# Substitutions in a minibinder against a Flavobacterium DinB family protein

The site on this Flavobacterium DinB family protein posed a problem of mixed chemistry. Its helices displayed hydrophobic side chains among amides, hydroxyls and charges, so a binder had to cover nonpolar surface while leaving the neighbouring polar groups a partner or access to water. No binder described here was made or tested, and all structures and binding effects are predictions.

Target sequence: MGLNEKIEIFKKTLNYVLVENSAKPVEDFEIKPSENKWSKKEILGHLIDSAINNIQRFTEIQTFEKPYKISTYNPDDLVKSNDYQNKNNQELLDLWMNLNLHILHIVKNQTNETLTYQLILPNGELSDLQFLIEDYFDHLYHHLNQINPKWI

Starting binder, 75 residues: SLEEILQGMSYMQLLAYLRRALKEYIRRFRGLGDDADADEEVDAEVRPYMFKFADLDADQLIGVIMRINSLLSQQ

In the starting model, the binder's helix 2 lay against target Leu18, Val19, Asn21, Ser22, Ala23, Gln90 and Leu93. Helix 3 met target Tyr16, Val19 and Glu20, and a loop reached target Asp94. Each mutant was built from and compared with the working design, meaning the best so far, initially the starting binder.

1. The M12H/R47M mutant was set against the working design, and its predicted binding was far inferior. Binder Met12, in helix 2, had rested against target Leu18, Asn21 and Leu93, while binder Arg47, in helix 3, had formed a salt bridge with target Glu20. The mutant could not be placed reliably. Histidine is more polar and less flexible than methionine, and methionine cannot pair with a carboxylate, so either substitution could have been responsible.

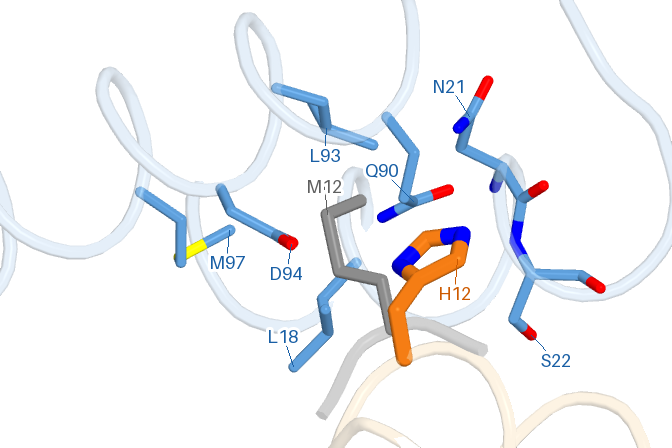
M12H is shown with the old side chain in gray, the new one in orange, and target residues including Leu18, Asn21 and Leu93 in blue. Only one of the repeated predictions is pictured each time, with dashes for its possible hydrogen bonds; the description keeps to bonds found in a majority of the models.

2. The binder with F51P/S70E was predicted to underperform the working design by a wide margin. Binder Phe51, in helix 3, had covered target Tyr16 and Val19, whereas Ser70, in helix 4, had made no lasting contact. No dependable complex emerged. Proline was the likelier cause, since it removes both the aromatic ring and a backbone hydrogen-bond donor used in helices.

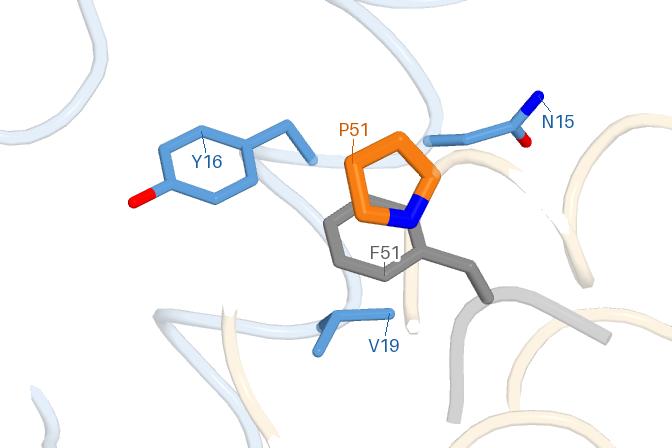
F51P is shown with target Asn15, Tyr16 and Val19.

3. Modelled binding under Q13D/R19W was severely impaired. In helix 2, binder Gln13 had leaned on target Gln90. Binder Arg19 had hydrogen-bonded to target Ser22 and the Val19 backbone while lying against Ser22 and Ala23. The mutant's placement was uncertain, but a rigid indole probably could not reproduce arginine's reach and multiple donors. The shorter, charged aspartate may also have contributed.

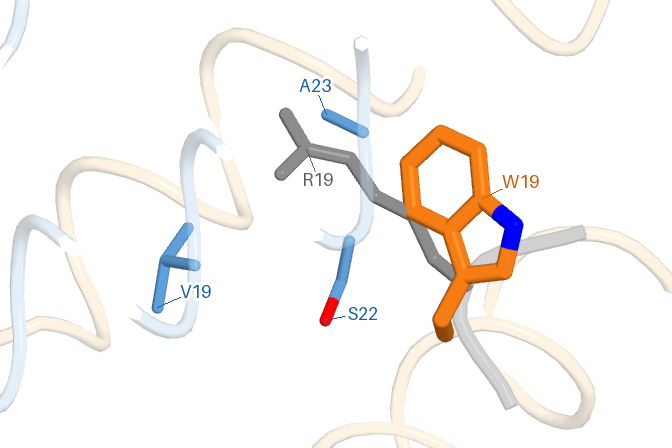
R19W is shown with target Val19, Ser22 and Ala23.

4. Compared with the working design, R47L/F51I was far inferior in computed binding. Leucine at binder position 47 removed the charge that had paired with target Glu20, and isoleucine at 51 replaced the flat ring that had met target Tyr16 and Val19. No binding mode was well supported, suggesting that hydrophobicity alone was not enough for this face of helix 3.

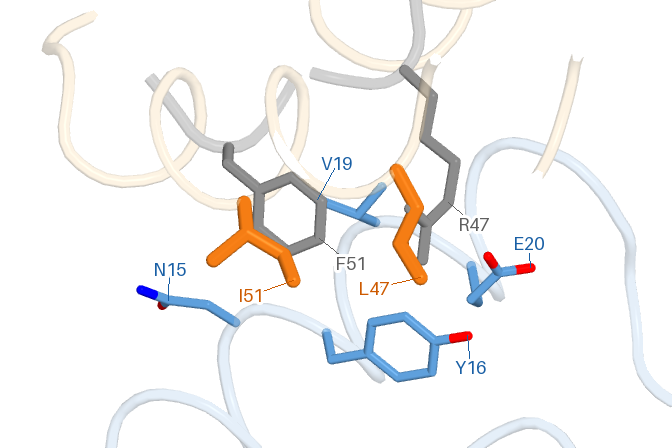
R47L/F51I is shown with target Asn15, Tyr16, Val19 and Glu20.

5. The binder with Q13T/A36E was predicted to outbind the working design, and it took that role. Binder Thr13 only grazed target Gln90, where glutamine had made fuller contact, and position 36 in helix 3 had no stable target contact before or after. Elsewhere, binder Met12 gained packing against target Met97. That nonpolar contact may have helped, but neither substitution could be credited separately.

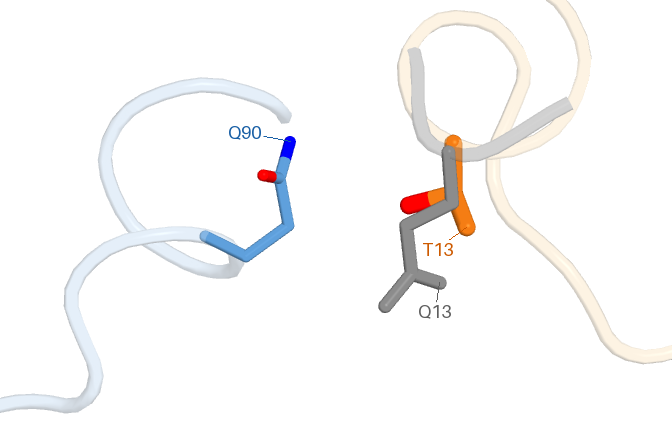
Q13T is shown with target Gln90.

6. Predicted binding under L15Y/M50T was greatly impaired. Binder Leu15, in helix 2, had contacted target Leu18, and binder Met50, in helix 3, had contacted the adjacent target Val19. The mutant found no convincing position. Tyrosine may have crowded one side of this hydrophobic patch, while the short, polar threonine may have left the other uncovered.

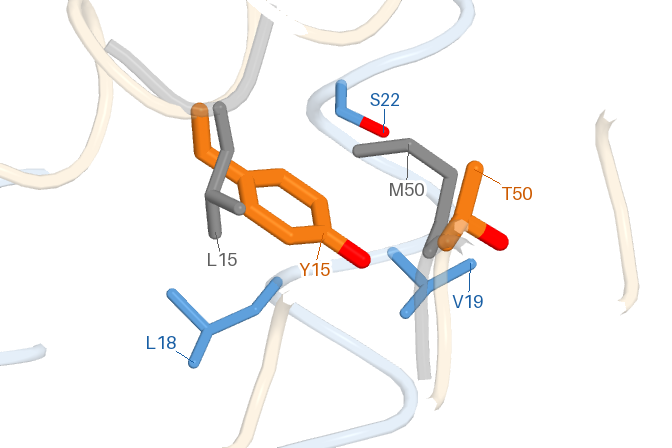
L15Y/M50T is laid onto the earlier design's pose beside target Leu18, Val19 and Ser22.

7. Set against the working design, T13S/R19E showed far inferior predicted binding. Binder Thr13 had only brushed target Gln90, so serine had little contact to lose. Glutamate at binder position 19, however, could not donate the hydrogen bond that arginine had made to the backbone of target Val19. This seemed the more probable cause, although the mutant's geometry remained unresolved.

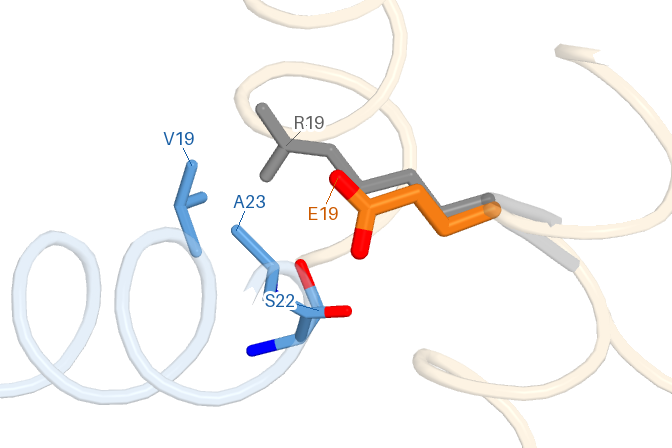
R19E is laid onto the earlier design's pose beside target Val19, Ser22 and Ala23.

8. The binder with F51Y/A54T roughly matched the working design in predicted binding and was not carried forward. Binder Tyr51 kept phenylalanine's contacts with target Tyr16 and Val19, consistent with the shared ring doing the packing. Also in helix 3, binder Ala54 had skimmed target Asn15 and Leu18, and threonine now sat against Leu18. Both added hydroxyls appeared to be tolerated, without net benefit.

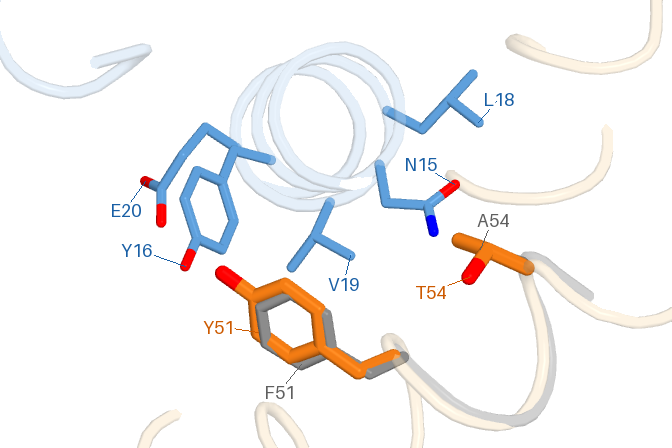
F51Y/A54T is shown with target residues including Asn15, Tyr16, Leu18 and Val19.

9. Computed binding under F29L/M50G was sharply impaired. Glycine removed the binder side chain that had covered target Val19 and probably made helix 3 more flexible. Binder Phe29, in helix 2, had no persistent target contact, though replacing it could have affected the binder's own fold. The modelled complex was unreliable, and the two effects could not be separated.

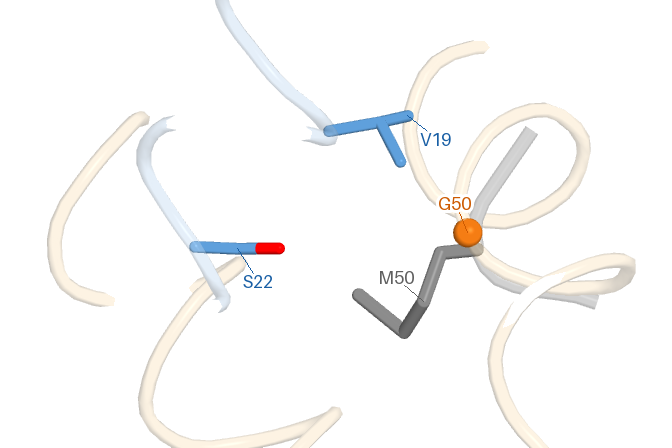
M50G is laid onto the earlier design's pose beside target Val19 and Ser22.

10. The S10N/T13L mutant was far inferior to the working design in modelled binding. In the binder's loop, Asn10 retained serine's hydrogen bond to target Asp94 and added packing there. Binder Leu13, like threonine, hardly reached target Gln90. Binder Met12 lost its contact with target Asn21, hinting at a local shift, but these modest changes did not explain so large a decline.

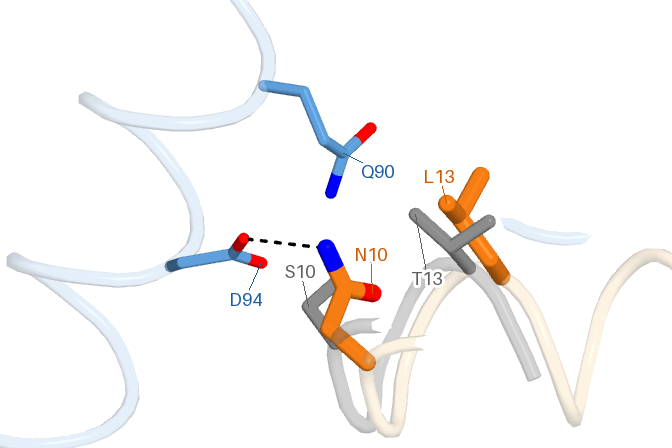
S10N/T13L is shown with target Gln90 and Asp94.

11. The binder with T13H/F51W was expected to underperform the working design substantially. Binder Thr13 had made only marginal contact with target Gln90, whereas Phe51 had fitted against target Tyr16 and Val19. The mutant gave no trustworthy arrangement. Since tyrosine had been tolerated at 51, the wider indole may have been too bulky, although an effect of histidine could not be excluded.

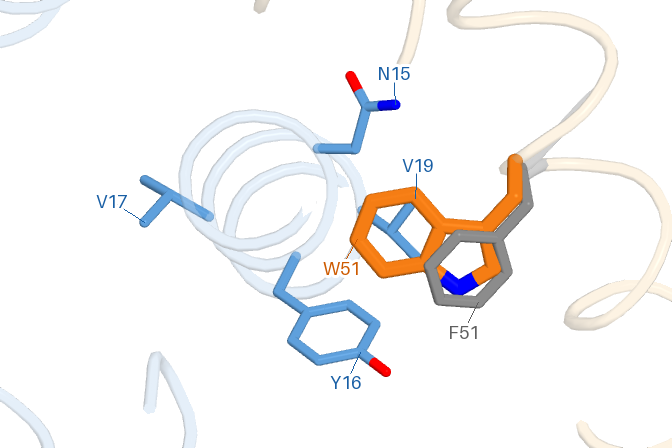
F51W is laid onto the earlier design's pose beside target Asn15, Tyr16, Val17 and Val19.

12. Predicted binding under A16V/A58K was improved, and this mutant became the working design. Binder Val16, in helix 2, kept alanine's contact with target Ser22 and offered more nonpolar surface. Position 58, in helix 4, made no sustained target contact in either form. Binder Ala54 also settled against target Leu18. A closer fit was a plausible explanation, though the share of each substitution was unknown.

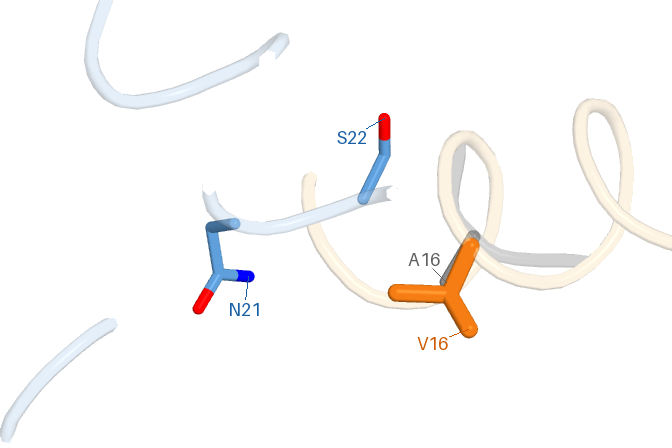
A16V is shown with target Asn21 and Ser22.

13. Against the working design, S10D/A54M proved far inferior in computed binding. Binder Ser10 had hydrogen-bonded to target Asp94, but aspartate held no steady contact, plausibly because the carboxylates repelled each other. The binder adopted a different pose, in which Met54 met target Lys12 and Tyr16 instead of Leu18. The long methionine may not have fitted where alanine had sat.

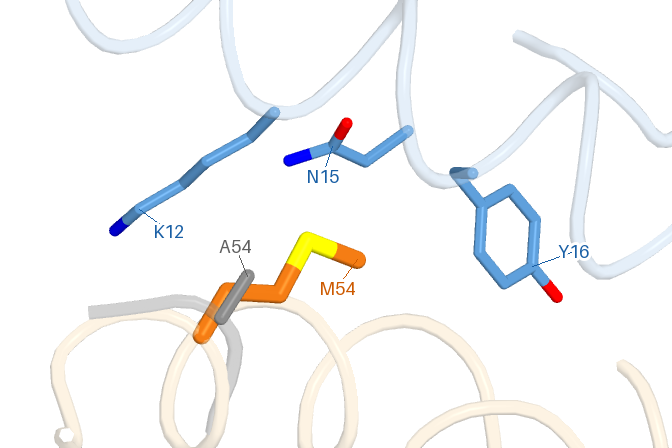
A54M is shown with the old binder laid onto the new pose, beside target Lys12, Asn15 and Tyr16.

14. The binder with F51I/A54Q was predicted to fall far short of the working design. Binder Phe51 and Ala54 had together covered target Tyr16, Val19 and Leu18 from successive turns of helix 3. No clear binding mode remained. Branched isoleucine probably replaced the ring poorly, as suspected in mutant 4, while glutamine introduced a long polar group beside the target's leucine.

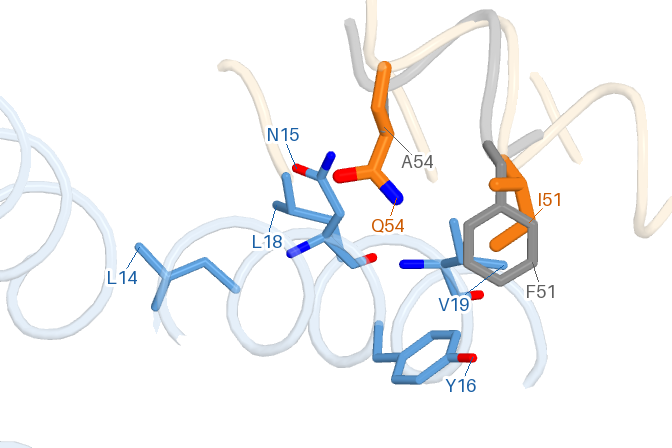
F51I/A54Q is laid onto the earlier design's pose beside target residues including Tyr16, Leu18 and Val19.

15. Modelled binding under Y11K/T13Q was improved, and both substitutions entered the working design. Binder Lys11, in helix 2, lay against target Leu18 as tyrosine had, presumably through its methylene groups, and binder Gln13 restored fuller contact with target Gln90. Elsewhere, binder Ser10 gained packing against target Asp94, and binder Ala54 against target Asn15. Binder Asp55 formed a salt bridge with the target's own Lys11. These scattered gains suggested a small adjustment across the interface that could not be assigned to either substitution alone.

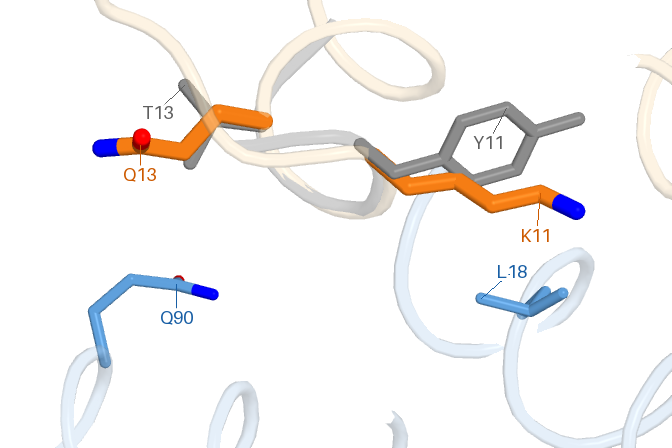
Y11K/T13Q is shown with target Leu18 and Gln90.

16. The M12D/R19N mutant was compared with the working design, and its predicted binding was far inferior. Binder Met12 had nestled against target Asn21 and Leu93, where a partly buried aspartate would probably be costly. Asparagine at binder position 19 could still donate hydrogen bonds but was likely too short to reach target Val19 and Ser22 as arginine had. The complex could not be modelled with confidence.

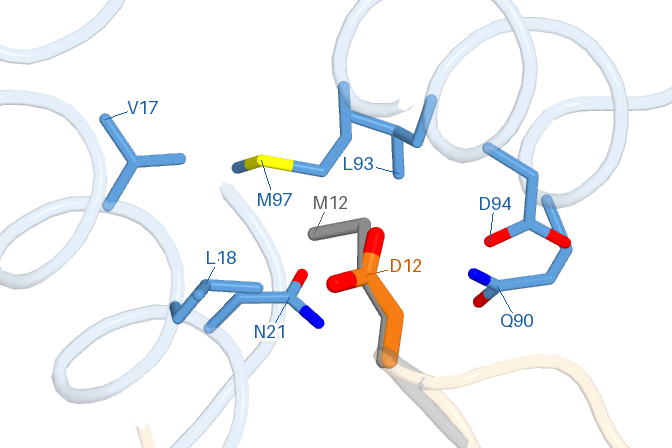
M12D is laid onto the earlier design's pose beside target residues including Leu18, Asn21, Leu93 and Asp94.

17. The binder with Q13F/F51L greatly underperformed the working design in predicted binding. Phenylalanine at binder position 13 put a bulky ring where glutamine had met target Gln90, and leucine at 51 removed the aromatic face presented to target Tyr16 and Val19. Placement on the target was doubtful. The result fitted a preference for a ring at 51 without isolating it.

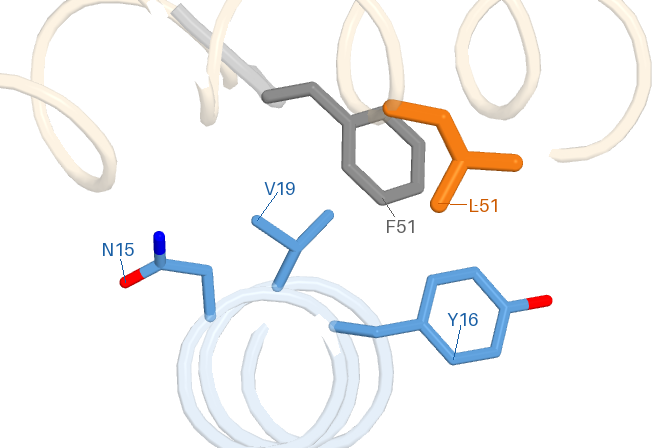
F51L is shown with target Asn15, Tyr16 and Val19.

18. Computed binding under M12Y/F51M was strongly impaired. Binder position 12 exchanged a flexible chain for a rigid ring beside target Asn21 and Leu93, and position 51 made the opposite exchange beside target Tyr16 and Val19. No credible pose resulted. Both positions retained considerable nonpolar surface, so shape probably mattered at one or both.

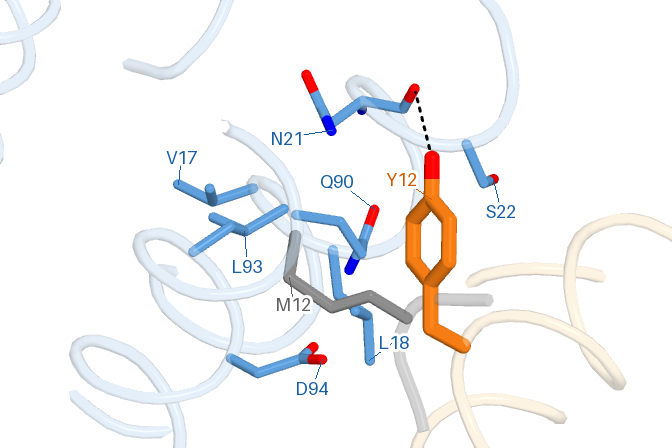
M12Y is shown with target residues including Leu18, Asn21 and Leu93.

The best design overall was mutant 15, which differed from the start by Y11K/A16V/A36E/A58K, position 13 having returned to glutamine. Its interface was modelled with confidence, and its predicted binding ranked far above that of the starting binder.

Final sequence: SLEEILQGMSKMQLLVYLRRALKEYIRRFRGLGDDEDADEEVDAEVRPYMFKFADLDKDQLIGVIMRINSLLSQQ

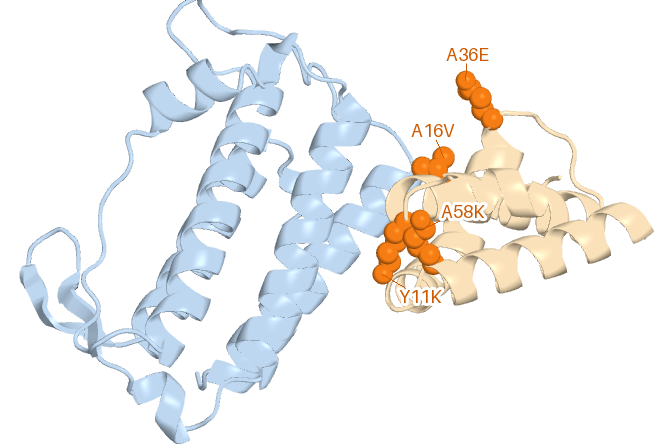
The final complex is shown with the target in pale blue, the binder in pale orange, and side chains differing from the start as orange spheres.

The predictions favored a binder that covered the target's Leu18 and Val19 with well-fitted side chains and paired the surrounding polar groups, although substitutions always came in pairs and individual preferences were therefore inferred. Binder Leu15 and Met50 covered that patch, flexible Met12 reached target Leu93, and phenylalanine or tyrosine at 51 met target Tyr16 and Val19. Compact residues suited binder positions 16 and 54, while Lys11 and Gln13 served together against target Leu18 and Gln90.

The favored polar partners were binder Arg19 for target Ser22 and the Val19 backbone, binder Ser10 for target Asp94, binder Arg47 for target Glu20, and binder Asp55 for target Lys11 and Asn15. On the binder, the predictions argued against acidic residues at 10, 12 or 19, rings at 12 or 15, and loss of either interface arginine. They also disfavored short side chains at 50, long ones at 54, and tryptophan or nonaromatic residues at 51.